The target was an HD domain-containing protein from Candidatus Aerophobetes bacterium Ae_b3b.

Target sequence: MELDQVEKKLKKKVKEIFLKTVPRYYDHTLKVVANMKRIAKEIDDPEDKTILLLAAYLHDIGYSVPYRGDYVDNISHQALKIKLHSDVGAKVTEEVLETMGIEPEVVRKVSYLVSVHHREHIEDRHLKMLLQADKV

Starting minibinder: SPERAPRRLRDQKDMIVETARNGGGPQAVIDEFERGFERALRDYRAAVAAGEETLDDVIDTFEDALISIALSLAEALRRAQ

In silico complex, binder last:
């Protein structure tokens, strides 16, 4: 599947997920994607471009995981997501990308990036580019 | 960058405040939560400036502080019901 076709399907899926749950994160996601596309203009490797674009779309998807209960239960859930959203988001990423037929090595790398996208200390060239894109 | 975590955690704090306000939570309880966030942010910046911990460890402490005050907010809101 060509990258443009993958992007179109992923964008639609991420939009559906965020608009039903936490709409402000879709606007944030689009800003990060726009930044990533600018950064990726200098990259020739198509697998690197794919990894980075998918990571930009999915990095905050863990905030979309639903909660049950009243507004006070929601606050408790929001609190726990402060640390858990990255691990939960990595799992959602695996499920989404596997359903789309993305190659397993790409799925693993994107899921890893989502799981650590808040870490400043990790030496990984893809992560550094993701953090650069996520400066909004 | 030591400013990335403050931006992210302020967004999280703002969403929690919005949830509490939309749920009708007492303003005084919400204000105490916001003061707690500002204290946690001040402590974070002091820890970064001290340079005695890795940035990731300082971030973990900031996250733990925000989790703690958010759970205290939830408890206080439950008691006000």
């Amino acid at each position: 599947m060509e990258l443009d076709q993958v992007e179109k399907k992923l964008k639609k899926k991420v939009k559906e997920i965020f608009l039903k749950t936490v709409p402000r994160y879709y606007d944030h996601t689009l800003k990060v994607v726009a930044n990533m596309k600018r950064i990726a203009k200098e990259i020739d490797d198509p697998e690197d471009k794919t990894i980075l674009l998918l990571a930009a779309y999915l990095h905050d998807i863990g905030y979309s995981v639903p909660y049950r209960g009243d507004y006070v239960d929601n606050i408790s859930h929001q609190a726990l997501k402060i640390k858990l959203h990255s691990d939960v988001g990595a799992k959602v990423t695996e499920e989404v990308l596997e359903t789309m037929g993305i190659e397993p090595e790409v799925v693993r790398k994107v899921s890893y990036l989502v799981s650590v996208h808040h870490r400043e200390h990790i030496e990984d060239r893809h992560l550094k580019m993701l953090l650069q894109a996520d400066k909004v | 960058s030591p400013e990335r975590a403050p931006r992210r955690l302020r967004d999280q704090k703002d969403m929690i405040v919005e949830t509490a306000r939309n749920g009708g939570g007492p303003q005084a309880v919400i204000d105490e939560f916001e003061r707690g966030f500002e204290r946690a942010l001040r402590d974070y910046r002091a820890a970064v400036a001290a340079g005695e911990e890795t940035l990731d460890d300082v971030i973990d402490t900031f996250e733990d502080a925000l989790i703690s005050i958010a759970l205290s907010l939830a408890e206080a809101l439950r008691r006000a019901q």

Every structure and outcome described here was a computed prediction, with nothing measured in a laboratory.

## Mutant 1

Arg8Lys and Asp11Lys in binder helix 1, with Asp56Leu in helix 3, were predicted to weaken binding. Asp56 had hydrogen-bonded to the target backbone at Glu120 and His121, which a leucine side chain cannot do. That loss may have outweighed a new hydrogen bond from Lys11 to target His28. The starting design remained the running best.

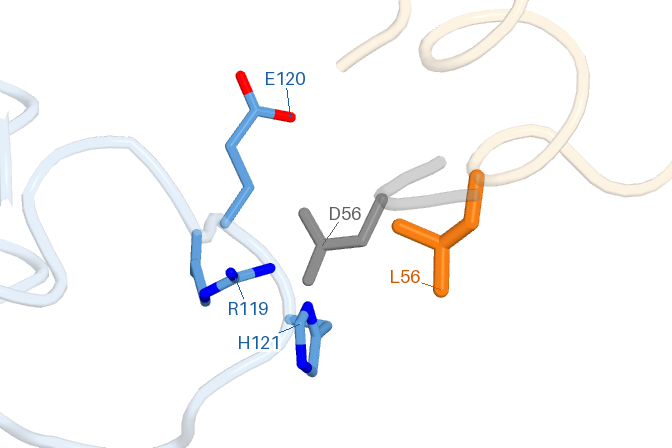
Asp56Leu, with the old side chain gray, the new one orange, and target Arg119, Glu120 and His121 blue. Each close-up shows one of several predicted models, with close polar atoms joined by dashes; the text counts only contacts that most of the models share.

## Mutant 2

Arg7Lys, in helix 1, left predicted binding essentially unchanged. Arginine had only grazed the target's C-terminus, whereas lysine lay against target Val136 and hydrogen-bonded to its backbone. The added contact brought no evident benefit, and the edit was dropped.

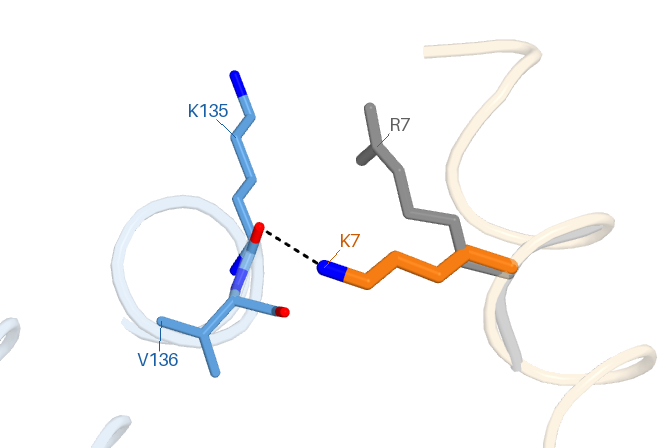
Arg7Lys beside target Lys135 and Val136.

## Mutant 3

With Arg7Trp in helix 1 and Asp56Gln, Ile59Asn and Asp60Tyr in helix 3, predicted binding was greatly reduced, and the binder could not be placed reliably. Binder Asp56 had held the target backbone, and binder Asp60 had paired with target Arg119. Removing both carboxylates plausibly released that target loop.

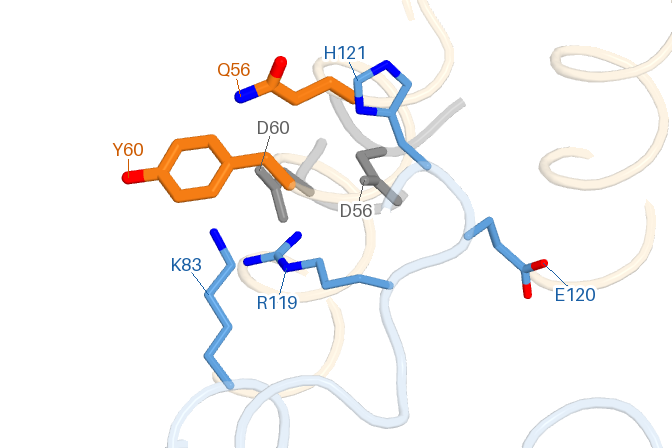
Asp56Gln and Asp60Tyr, overlaid on the earlier pose, near target Lys83, Arg119, Glu120 and His121.

## Mutant 4

Glu63Tyr, in helix 3, made no clear difference to predicted binding and was not kept. Both side chains rested on target Ile82 and Lys83, suggesting that this packing needed no negative charge. Elsewhere, binder Arg8 gained polar contacts, while Thr19 and Ile67 lost some packing.

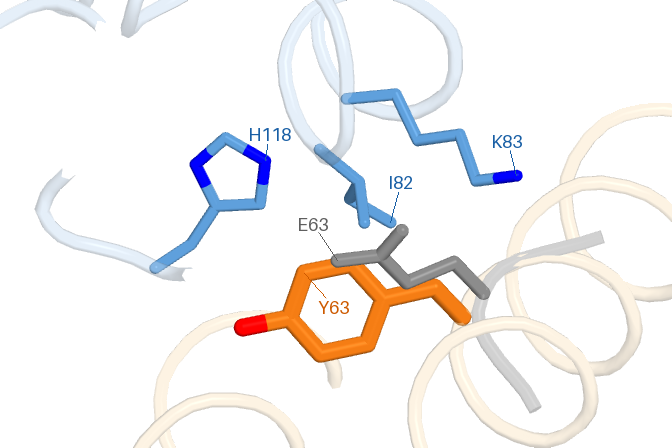
Glu63Tyr with target Ile82, Lys83 and His118.

## Mutant 5

Asp11Arg and Glu18Asp in helix 1, with Ile67Val in helix 3, greatly improved predicted binding. The short Asp11 had hardly reached the target, but arginine lay against target Tyr25 and His28 and hydrogen-bonded to His28 and the Val136 backbone. Asp18 preserved the salt bridge to target Arg24, while Val67 kept only target Ile82. Arginine's reach seemed the likeliest explanation, although it was not tested alone. This mutant became the running best.

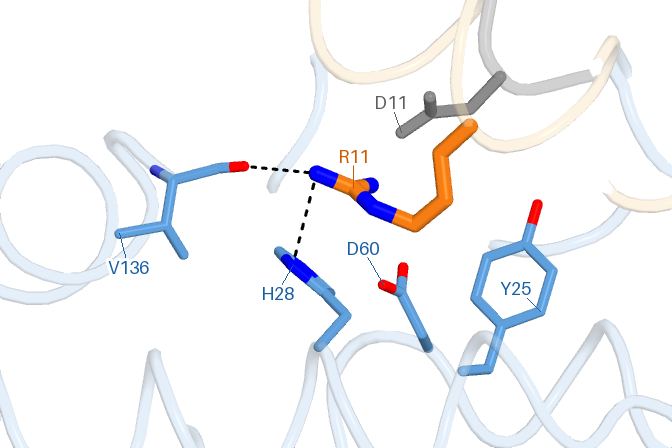
Asp11Arg among target Tyr25, His28, Asp60 and Val136.

## Mutant 6

The helix 1 mutant Gln12Ala was predicted to bind more tightly. Glutamine had touched target Tyr63 and Ile82, and alanine retained only Ile82. A methyl group may have suited this nonpolar neighbor better than an amide, and alanine also favors helices. The edit was carried forward.

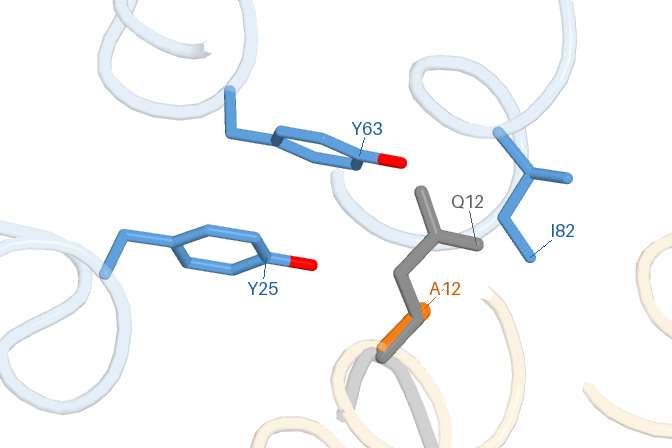
Gln12Ala near target Tyr25, Tyr63 and Ile82.

## Mutant 7

Ile16Arg and Ala20Pro in helix 1, with Glu63Asp and Leu77Gln in helix 3, were predicted to weaken binding severely. No dependable complex emerged. Ile16 had rested against target Ile75 and Gln78, Leu77 against target Val72, and Glu63 had paired with target Lys83. Polar replacements at nonpolar contacts, a shorter acid and a helix-breaking proline could each have contributed.

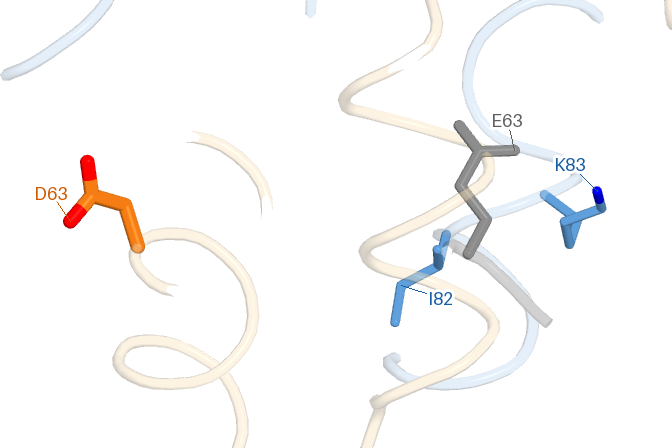
Glu63Asp, overlaid on the earlier pose, beside target Ile82 and Lys83.

## Mutant 8

Arg8Lys in helix 1, with Leu77Val and Arg78Ala late in helix 3, reduced predicted binding. Arg78 had formed salt bridges with target Asp70 and Asp73 and leaned on Val72, whereas alanine made no lasting contact. Losing this charge pairing was a likely cause, though binder Ile16 also lost its packing and Val77 shifted to target Ile75.

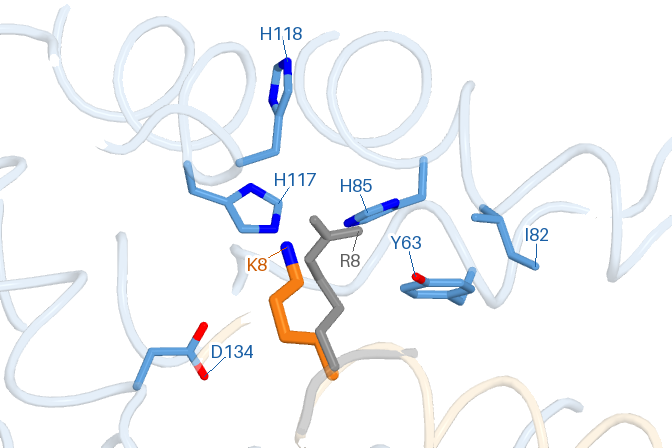
Arg8Lys near target His85, His117, His118 and Asp134.

## Mutant 9

A mutant combining Arg4Ile, Arg8Gln and Gly23Leu in helix 1 with Asp64Gln in helix 3 was predicted to bind more weakly. Salt bridges from Arg4 to target Glu120 and from Asp64 to target Lys83 disappeared. New hydrogen bonds from Gln8 to target His117 and Asp134 apparently did not compensate. Mutant 6 remained the running best.

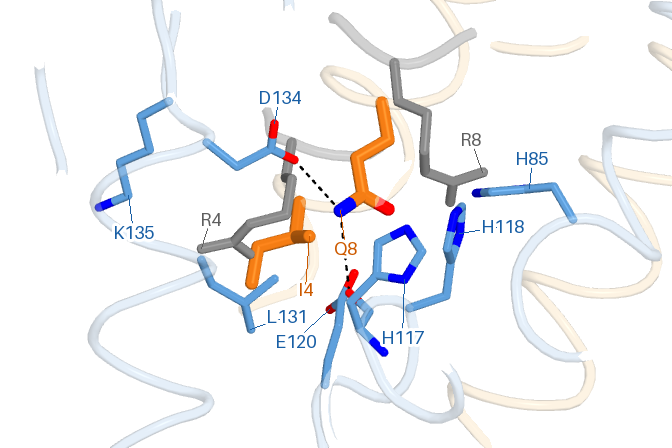
Arg4Ile and Arg8Gln with target His117, His118, Glu120, Leu131 and Asp134.

## Mutant 10

Met15Asn and Thr19Ile in helix 1, with Leu66Met and Ala76Ser in helix 3, were predicted to strengthen binding. Ile19 gave up threonine's hydrogen bond to target Gln78 but added target Tyr71 to its packing against Asn74 and Ile75. Asn15 covered less of the target than methionine had, yet supplied a hydrogen bond to Gln78. The two edits may thus have complemented each other, though neither was isolated. Met66 drew back from target Ile82, and Ser76 stayed off the interface. All four edits entered the running best.

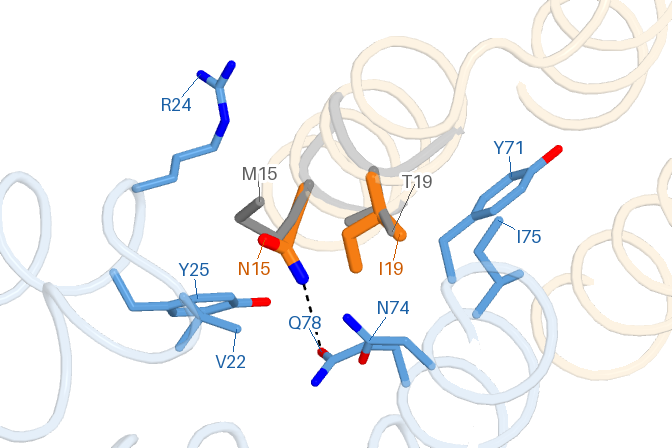
Met15Asn and Thr19Ile with target Val22, Tyr25, Tyr71, Asn74, Ile75 and Gln78.

## Mutant 11

With Arg4Lys and Asn15His in helix 1 and Arg78Glu in helix 3, predicted binding was sharply reduced. Glu78 put a negative charge beside target Asp70, probably turning attraction into repulsion. Lys4 kept the salt bridge to target Asp134 but lost that to Glu120, and His15 lacked the hydrogen bond to target Gln78.

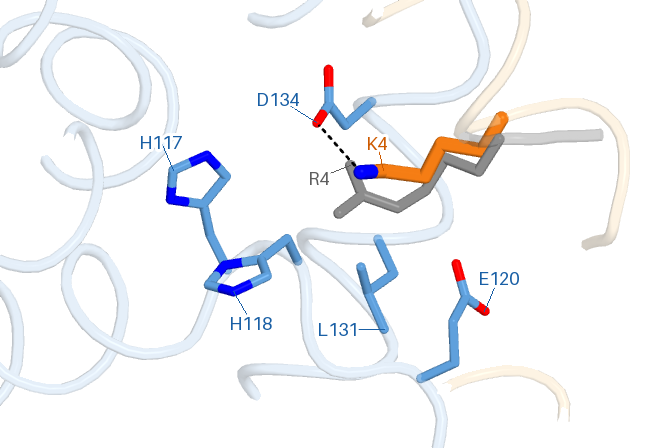
Arg4Lys near target His117, Glu120, Leu131 and Asp134.

## Mutant 12

Arg7Glu in helix 1, Leu73Ile in helix 3 and the C-terminal Gln81Asn left predicted binding about the same and were set aside. Glu7 exchanged arginine's packing for a hydrogen bond to the backbone of target Val136, Ile73 lost contact with target Ile75, and residue 81 stayed peripheral. These positions appeared tolerant.

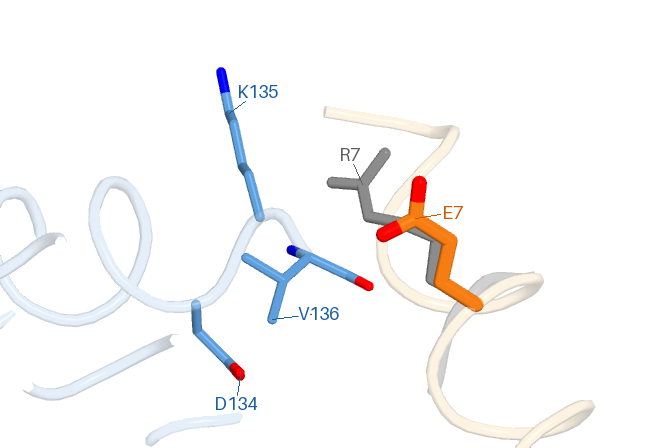
Arg7Glu beside target Asp134, Lys135 and Val136.

## Mutant 13

After Arg7Gln in helix 1, predicted binding was effectively unchanged. Glutamine kept the contact with target Val136 and hydrogen-bonded to its backbone. Positive, negative and neutral residues had now all made this bond without clear gain, suggesting that charge mattered little here. Arg7 was retained.

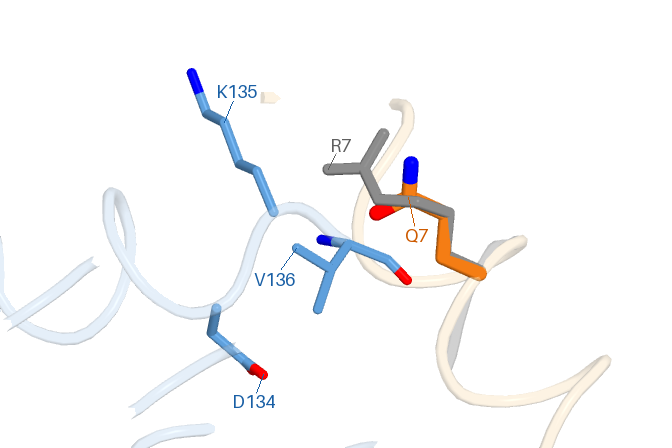
Arg7Gln beside target Asp134, Lys135 and Val136.

## Mutant 14

Ala12Asn and Ala20Asn in helix 1, with Asp64Ser in helix 3, were predicted to weaken binding greatly. Without a trustworthy pose, only the old contacts offered clues. Asn12 restored an amide where alanine had been favored beside target Ile82, and Ser64 removed a charged partner of target Lys83.

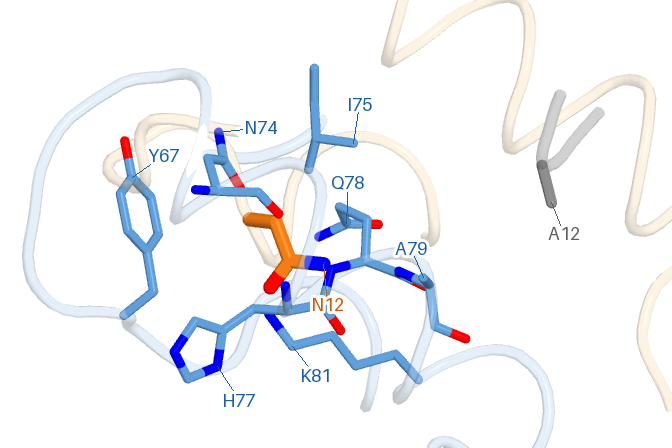
Ala12Asn, overlaid on the earlier pose, with target Asn74, Ile75, Gln78 and Ala79.

## Mutant 15

The helix 1 mutant with Arg11Asn, Asn15Ile and Asp18Glu was predicted to bind far more weakly. Asn11 lost arginine's hydrogen bonds to target His28 and Val136, and Ile15 touched target Gln78 without hydrogen-bonding to it. Glu18 still paired with target Arg24, making the first two edits the likelier causes.

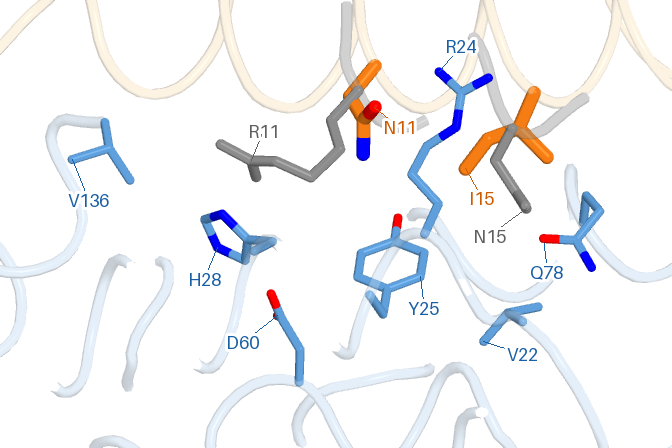
Asn15Ile and Arg11Asn with target Arg24, Tyr25, His28, Gln78 and Val136.

## Mutant 16

Glu63Phe and Val67Lys in helix 3, with the terminal Gln81Trp, greatly reduced predicted binding. Phe63 lost the salt bridge to target Lys83, while Lys67 brought positive charge against that same lysine and the nonpolar target Ala79 and Leu80. Trp81 stayed peripheral. Since tyrosine had earlier been tolerated at binder position 63, Lys67 was the stronger suspect.

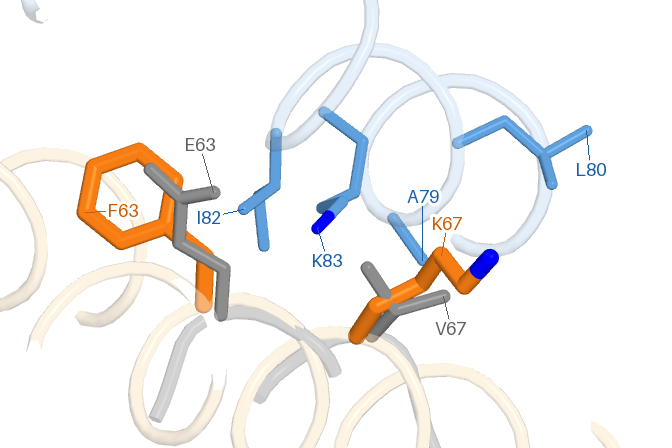
Val67Lys and Glu63Phe with target Ala79, Leu80, Ile82 and Lys83.

## What the predictions favored

Mutant 10 was the overall best, predicted to bind far more tightly than the starting design. It carried Asp11Arg, Gln12Ala, Met15Asn, Glu18Asp, Thr19Ile, Leu66Met, Ile67Val and Ala76Ser.

Final sequence: SPERAPRRLRRAKDNIVDIARNGGGPQAVIDEFERGFERALRDYRAAVAAGEETLDDVIDTFEDAMVSIALSLAESLRRAQ

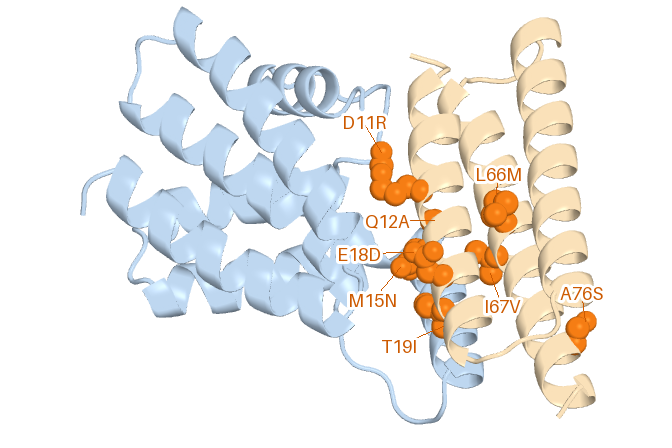
The final complex, with the target pale blue, the binder pale orange and the changed side chains as orange spheres.

The predictions favored a nonpolar center, with binder Ala12, Ile16, Ile19 and Val67 covering the target helix around Ile75, Ala79 and Ile82. Beside it, they favored a long hydrogen-bond donor at binder position 11, reaching target His28 and Val136, and a small amide at 15 for target Gln78. Complementary charges surrounded this center: arginine at binder position 4 for target Glu120 and Asp134, arginine at 78 for target Asp70 and Asp73, an acid at 18 for target Arg24, and acids at 60 and 64 for target Lys83. Binder Asp56 held the target backbone at Glu120. Apart from Ala12, these preferences were inferred from contacts and combined edits.

The changes to avoid appeared to be stripping those polar anchors, placing like charges together, and putting charged or polar groups into the nonpolar center. An extra hydrogen bond at the rim, as at binder position 7, offered no predicted advantage.